A histidine on a loop of a YdhG-like domain-containing protein from Bacteroidota marks the site addressed here, together with a neighboring tyrosine and a helix near the C-terminus. The binder is a 116-residue nanobody. All structures and binding outcomes below are computed predictions, not measurements.

Target sequence: MSKSTDSNSIAIDKYLESLPEQQRIALEKLRQTIKEIVPEAQEVISYQMPAYKYHGMLVGFAAFKNHCSFFPWNSKTVEQFKEELKDFSLSKGTIRFTPEKPIPEALLKKIIEARMNDNLSKSKNS

Starting nanobody sequence: EVQLVESGGGLVQAGGSLRLFCAASGFTLSDYDTAWLRQAPGKRREWVALINKSGRIRYADSVKDRFTISRDNAKNTVSLQMNSLKPEDTAIYFCARYDDDDNSLWGQGTQVTVSS

A model of the two together, with the target as the first chain:
């Protein structure tokens, strides 16, 4: 079945094209980093923002007026990495960053893998 | 009828090796992503190794270079070769498969105990 992957990926292209240049470049790099870490993840639009599914909702990102946000969709995940994220502004389920101070790729990998573990660890045979 | 059954667990000394098997019945295993997960006493369940439908393999950092996942399509099995075992590898090991609708099927698990 041809998935809506192409239409969702086009929607993400359009989302990124609409952004100021510095935010666009930063989020294009984040998009590529996510694809390298989890090439199996499906790109989707969720809450009008780019997001990724891998056996459940995985991560997402967005640009706002004065910052970018990375969404692990789980406040426990943000809390788990609180020490590594001490130099970033955090809120419930959200990690804020800027094009000038992106989230390090090694930390992104750890966060994404934690979310993969959450999704893969869920059982229907309890 | 549709099930996964793990086997090969047991007691082994640190530094030793063990091979786990996961046999699928009622479906073709290579049509799904398959993972080995483990749960140690008092800890949350964590994935250990995964082989996707296309054969791409991933490992958790804690077991990389010590564990090897493989799939035998003719026997409809997935196995986990565990080398250089450590006491912290002690856990119940589960085989799980995942479909495209976020559903999962799990075996009952096999105990691996690594003594020092």
């Amino acid at each position: 079945m041809s998935k809506s992957t192409d239409s969702n990926s086009i929607a993400i292209d359009k989302y990124l094209e609409s952004l100021p240049e510095q935010q666009r470049i930063a989020l294009e790099k984040l998009r590529q980093t996510i694809k390298e870490i989890v090439p199996e993840a499906q790109e989707v639009i969720s809450y009008q923002m780019p997001a990724y599914k891998y056996h459940g909702m995985l991560v997402g990102f967005a640009a706002f007026k004065n910052h970018c946000s990375f969404f692990p969709w789980n406040s426990k995940t943000v809390e788990q990495f609180k020490e590594e994220l001490k130099d970033f502004s955090l809120s419930k389920g959200t990690i804020r960053f800027t094009p000038e101070k992106p989230i390090p790729e090694a930390l992104l990998k750890k966060i994404i893998e934690a979310r993969m573990n959450d999704n893969l660890s869920k059982s229907k045979n309890s | 009828e549709v099930q996964l059954v793990e086997s090969g667990g047991g007691l082994v000394q640190a530094g030793g090796s063990l091979r786990l098997f996961c046999a699928a019945s009622g479906f073709t295993l290579s049509d799904y992503d398959t993972a080995w997960l483990r749960q140690a006493p008092g800890k949350r369940r964590e994935w250990v190794a995964l082989i996707n439908k296309s054969g791409r393999i991933r490992y958790a950092d804690s077991v990389k270079d010590r564990f090897t996942i493989s799939r035998d399509n003719a026997k409809n099995t997935v196995s986990l070769q565990m080398n250089s075992l450590k006491p912290e590898d002690t856990a119940i090991y589960f085989c799980a498969r995942y479909d495209d609708d976020d559903n999962s099927l799990w075996g009952q698990g096999t105990q691996v105990t690594v003594s020092s």

Residues are numbered sequentially along each chain, not by an antibody scheme. At the start, the nanobody's framework lies against the target helix around N117, L120 and S121. Of its variable loops, CDR1 and CDR3 meet the histidine, H55, while CDR2 reaches target I37, P39 and E40. Each mutant is compared with the parent sequence, meaning the best design so far.

## R58L+S104Y

The R58L+S104Y mutant is predicted to bind the target less avidly than the parent sequence. In CDR2, R58 hydrogen-bonds to the backbone of target I37 and rests against target M116. Leucine, shorter and without a side-chain donor, only grazes them. In CDR3, Y104 settles against target K124, which serine scarcely reached. That gain and new contacts elsewhere apparently fail to compensate, although this pair cannot tell us which mutation is costly. Neither is kept.

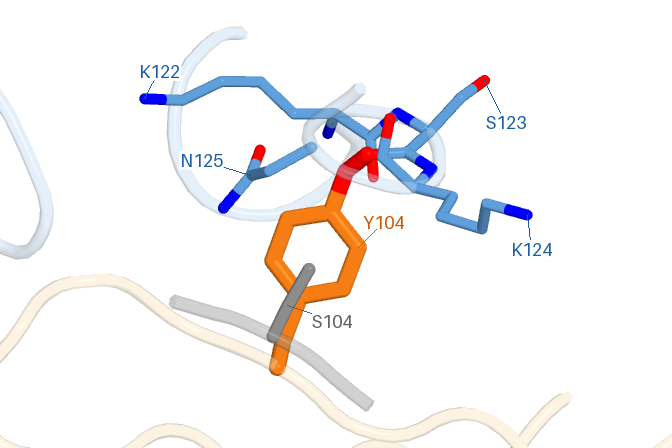
S104Y beside target K122, S123, K124 and N125, with the old side chain gray, the new one orange and target residues blue. Here and below, any dashes link polar atoms that lie close in one sampled model; only those that persist from model to model count as bonds in the text.

## Y98I

Predicted binding after Y98I is far weaker. In CDR3, the ring of Y98 lies against target H55 and L120, and the residue hydrogen-bonds to the L120 backbone. Isoleucine is hydrophobic but has neither the flat ring nor the hydroxyl. The mutant cannot be placed reliably on the target, which suggests that hydrophobicity alone is insufficient here. Y98 stays.

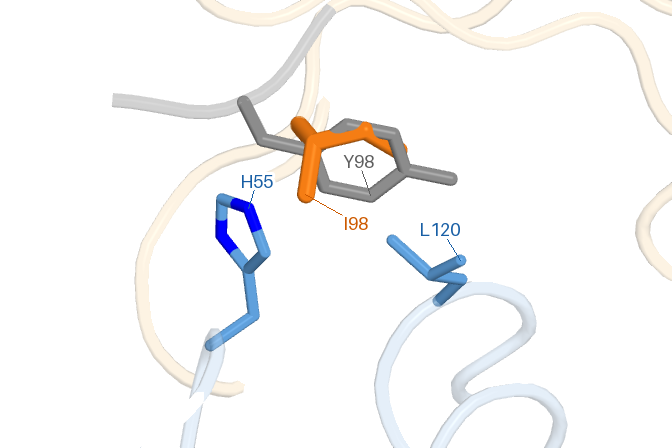
Y98I with target H55 and L120.

## L50Y+D102N

The L50Y+D102N mutant is judged to have worse predicted binding than the parent sequence. In CDR2, L50 touches target L120, and tyrosine extends that contact to Y54 and H55, hydrogen-bonding to the histidine. In CDR3, N102 remains against target H55 but lacks the aspartate's hydrogen bond to the backbone of target G56. Framework R45 also loses its backbone hydrogen bond to target N117. Added contacts at one position evidently do not guarantee a better interface, and the pair is dropped.

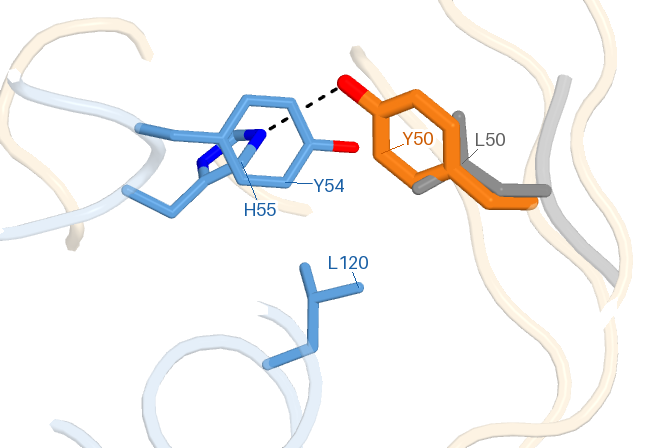
L50Y with target Y54, H55 and L120.

## D31N+R58L

If D31N+R58L were made, predicted binding would be essentially untouched. Position 31 in CDR1 makes no lasting target contact as either residue. L58 again gives up the hydrogen bond to target I37, and here only brushes E40, Y54 and M116. Losing the arginine can therefore be tolerated, which hints that S104Y contributed to the earlier decline. The parent sequence is retained.

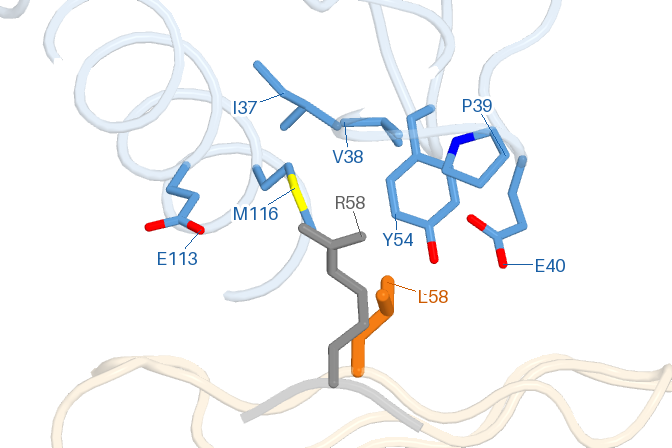
R58L near target I37, E40, Y54, E113 and M116.

## R58L+N103Y

R58L+N103Y is predicted to destabilize the complex severely. No dependable binding arrangement emerges, so there are no new contacts to inspect. In the parent sequence, CDR3 residue N103 has no persistent contact with the target. Because R58L was tolerated alongside D31N, suspicion falls on N103Y or the combination, perhaps through a change in loop shape, but the contacts do not explain the result. Both mutations are discarded.

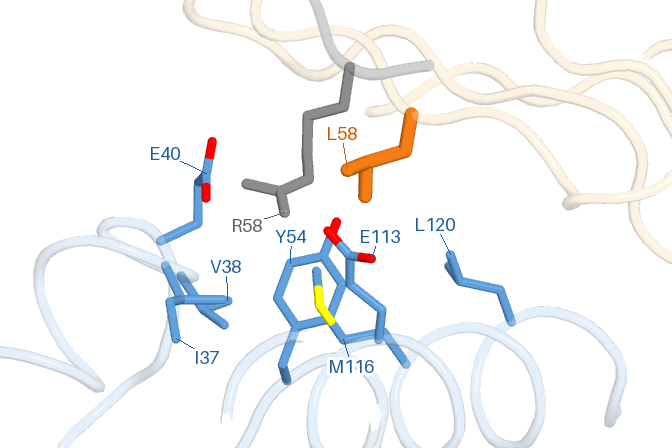
R58L with target residues including I37, V38, E113, M116 and L120.

## N52F+D101Y

Should N52F+D101Y be made, recognition of the target is expected to improve. In CDR2, N52 hydrogen-bonds to target E40, whereas phenylalanine lays its ring against both E40 and Y54. A tyrosine ring and the methylene groups of a glutamate offer a plausible seat for a nonpolar side chain. Position 101 in CDR3 makes no sustained contact before or after.

The surroundings also shift. Binder D33 leaves target H55 to hydrogen-bond with Y54, and binder D99 gains a backbone hydrogen bond to H55. F52 offers the more visible explanation, but neither mutation is tested alone. Both enter the parent sequence.

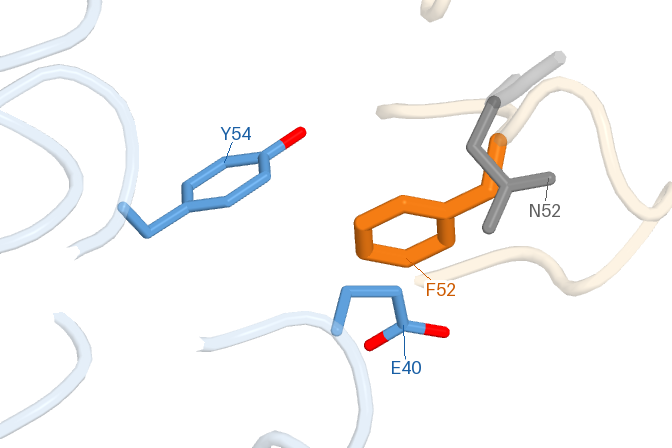
N52F with target E40 and Y54.

## L105F

The L105F mutant is predicted to bind about as well as the new parent sequence. Neither side chain at this CDR3 position holds a contact with the target, so the ring probably has little to contribute. Binder D102 gains a backbone hydrogen bond to target K124 without evident benefit. L105 stays.

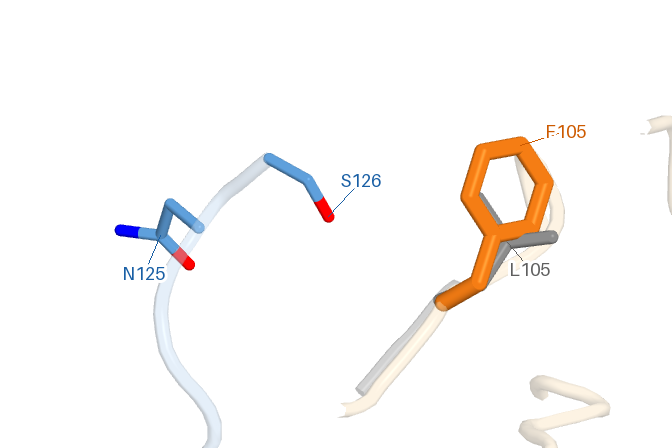
L105F with target N125 and S126.

## Y98N

Computed binding after Y98N is much weaker, and the mutant has no well-defined placement on the target. Asparagine can form hydrogen bonds, but it is probably too small to cover target H55 and L120 while reaching the L120 backbone. A polar replacement thus fares as poorly as the nonpolar isoleucine, pointing to tyrosine's combination of ring and reach. The mutation is rejected.

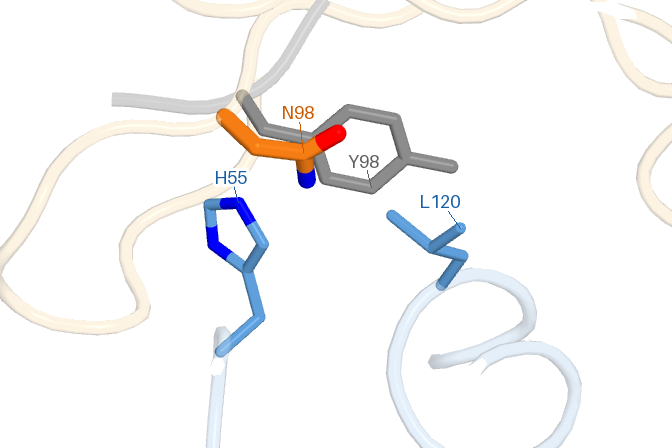
Y98N with target H55 and L120.

## D33L

Compared with the parent sequence, D33L is judged far worse in predicted binding. D33 in CDR1 hydrogen-bonds to target Y54, which a leucine side chain cannot do. No trustworthy complex is obtained for the mutant, so we can only infer that a hydrocarbon is a poor substitute in this polar contact. D33 is kept.

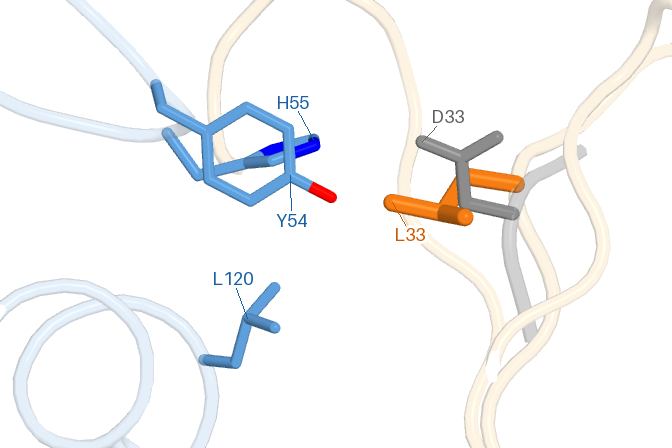
D33L with target Y54, H55 and L120.

## D33T

If D33T were made, modelled binding would probably be compromised, though less severely than with leucine. Threonine only skims target Y54, and the hydrogen bond disappears. Binder L50 gains contact with target L120, without rescuing the mutant. A hydroxyl on a short, branched side chain seems unable to stand in for the carboxylate, and the parent sequence remains.

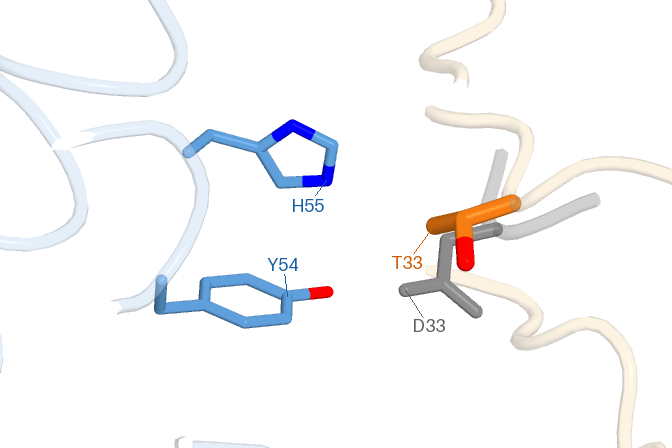
D33T with target Y54 and H55.

## R58W

R58W is predicted to stabilize the complex. In the current parent sequence, R58 hydrogen-bonds to the backbone of target I37, touches M116 and forms a salt bridge with E113, but it also lies near the target's positively charged K109. Tryptophan removes that repulsion, spreads across target I37, V38, E113 and M116, and hydrogen-bonds to E113.

Leucine also removed the charge, yet hardly reached this surface. The likely advantage of tryptophan is a broad ring that covers a largely nonpolar patch while still offering an NH donor. R58W joins the parent sequence.

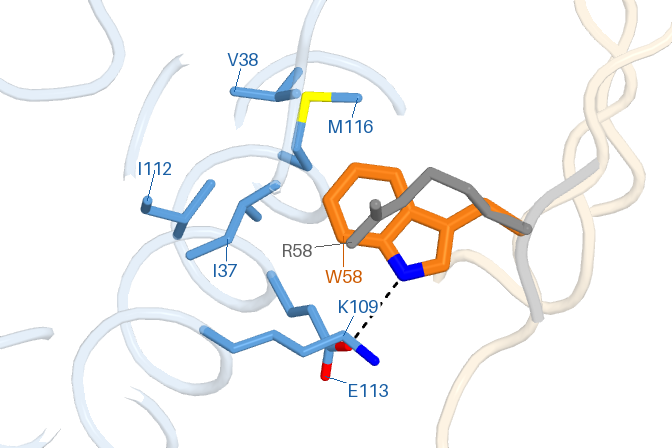
R58W with target I37, V38, K109, E113 and M116.

## F52T

Should F52T be made, recognition of the target is expected to deteriorate. Threonine stays against target E40 but loses Y54, supporting the idea that the phenyl ring is useful because it spans both. Farther away, the salt bridge from framework R44 to target D118 is lost, as is the hydrogen bond from binder W58 to target E113, so the cost may not be purely local. F52 is retained.

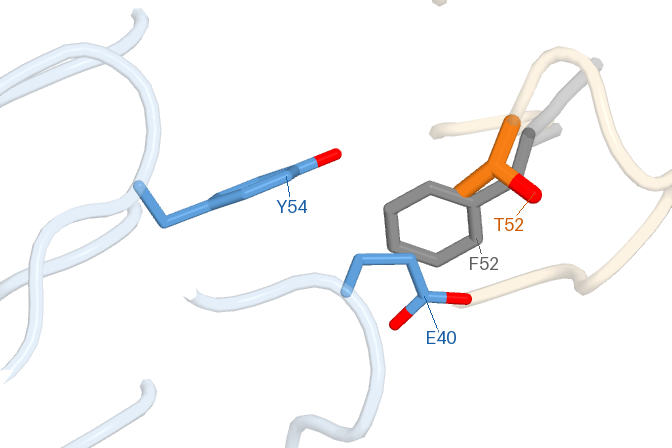
F52T with target E40 and Y54.

## D31S

The D31S mutant is predicted to bind much as the parent sequence does. Neither aspartate nor serine engages the target steadily. Together with the earlier asparagine, this suggests that position 31 accepts small polar residues with or without a charge. The mutation is not carried forward.

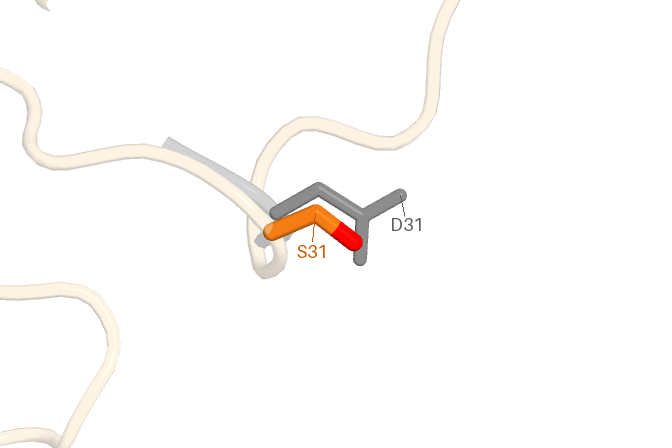
D31S, with no target residue near enough to be drawn.

## R56L

Predicted binding after R56L is far weaker. In CDR2, R56 leans on target P39 and forms a salt bridge with E40. Leucine touches both residues but cannot pair with the glutamate's charge, which suggests that the electrostatic partnership matters more than contact alone. Hydrogen bonds from binder W58 to target E113 and from binder D99 to target H55 also vanish. R56 stays.

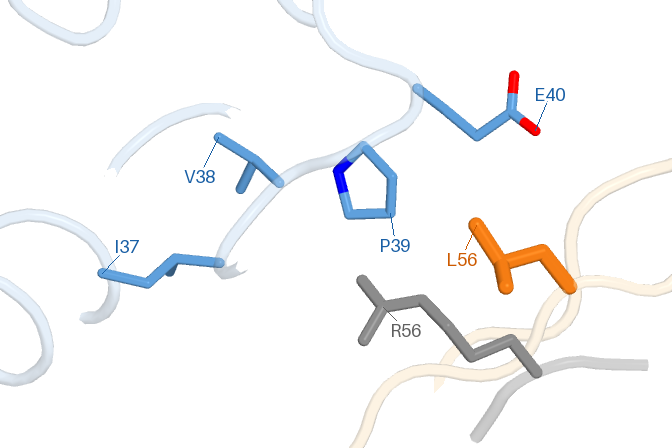
R56L with target I37, V38, P39 and E40.

## D33N+N103D

The D33N+N103D mutant is judged far worse than the parent sequence in computed binding, and its position on the target is unresolved. D33N removes the charge from the partner of target Y54, while N103D adds a charge where CDR3 only brushes target H55. The result fits a preference for aspartate at position 33. However, position 103 also changed in an earlier mutant that fared very badly, so either mutation could be responsible. Neither is kept.

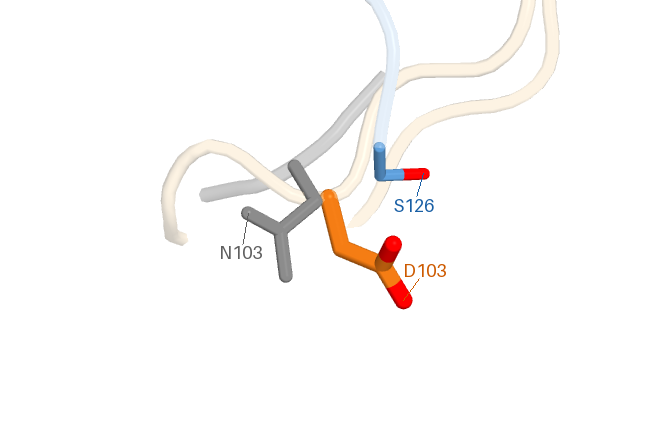
N103D with target S126, the mutant overlaid on the pose of the parent sequence.

## Y98H+D102A

If Y98H+D102A were made, predicted binding would be severely compromised. H98 still lies against target H55 and L120 but lacks the hydrogen bond to the L120 backbone. Binder position 102 exchanges faint contacts with target K53, H55 and G56 for a faint one with K124. Binder W58 also loses its contact with target V38 and its hydrogen bond to E113. This suggests that a ring alone is insufficient at position 98, though D102A may share the blame. The pair is dropped.

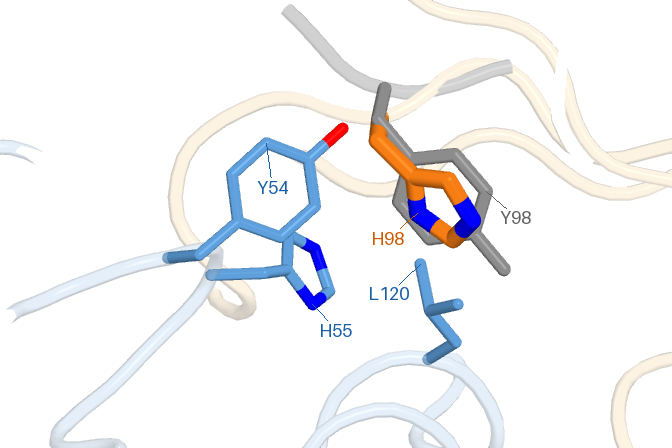
Y98H with target Y54, H55 and L120.

## F52H+L105D

F52H+L105D is predicted to destabilize the complex. Histidine preserves the contacts with target E40 and Y54, and D105 just reaches target S126. The visible losses lie elsewhere: binder R44 loses its salt bridge with target D118, and binder W58 loses contact with target I37 and its hydrogen bond to E113. Either the more polar ring or the added charge could be at fault, and the local contacts do not decide between them. The parent sequence stands.

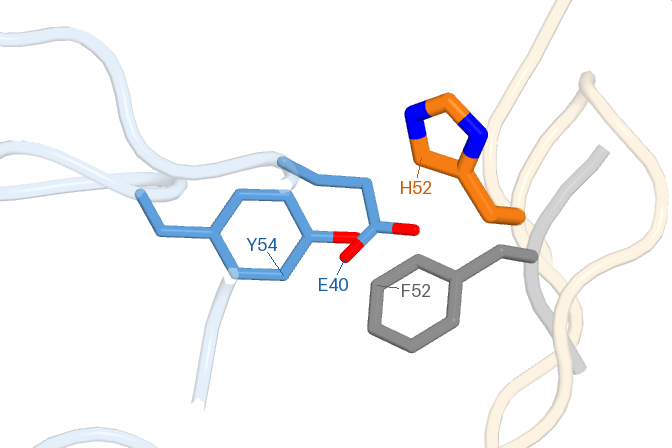
F52H with target E40 and Y54.

## What the target wants from a binder

The best design overall is N52F+R58W+D101Y. It is predicted to bind far better than the starting nanobody, with moderate confidence in the modelled interface.

Final sequence: EVQLVESGGGLVQAGGSLRLFCAASGFTLSDYDTAWLRQAPGKRREWVALIFKSGRIWYADSVKDRFTISRDNAKNTVSLQMNSLKPEDTAIYFCARYDDYDNSLWGQGTQVTVSS

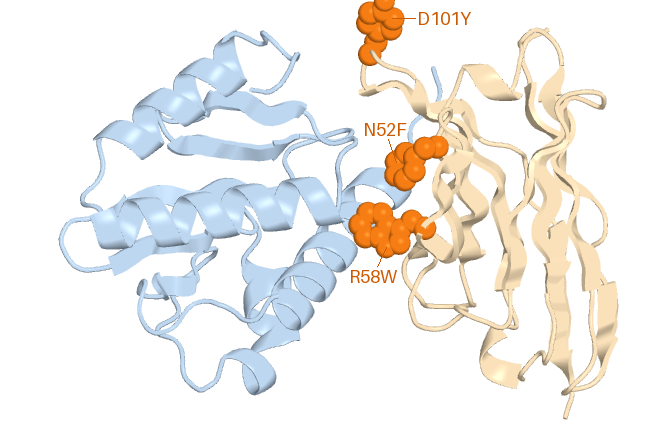
The whole final complex, with the target pale blue, the binder pale orange and side chains that differ from the start as orange spheres.

The predictions favor aromatic side chains where the target offers a surface to cover. These are tyrosine at binder position 98 against H55 and L120, phenylalanine at 52 across E40 and Y54, and tryptophan at 58 over I37, V38, E113 and M116. The tyrosine and tryptophan also supply hydrogen bonds. Beside these rings, the predictions favor arginine at 56 to pair with target E40 and aspartate at 33 to hydrogen-bond with target Y54.

Framework residues L37, R44, R45, W47 and W106 hold the target helix in the model, although no mutant tests them. Y101 is carried along without a demonstrated role, and D31S and L105F appear neutral.

The predictions argue against replacing binder Y98, D33 or R56, and against shrinking F52. They also suggest caution at N103, where the evidence comes only from paired mutations. Extra bulk is not favored for its own sake: tyrosines at binder positions 50 and 104 both add contacts, yet both belong to double mutants with weaker predicted binding.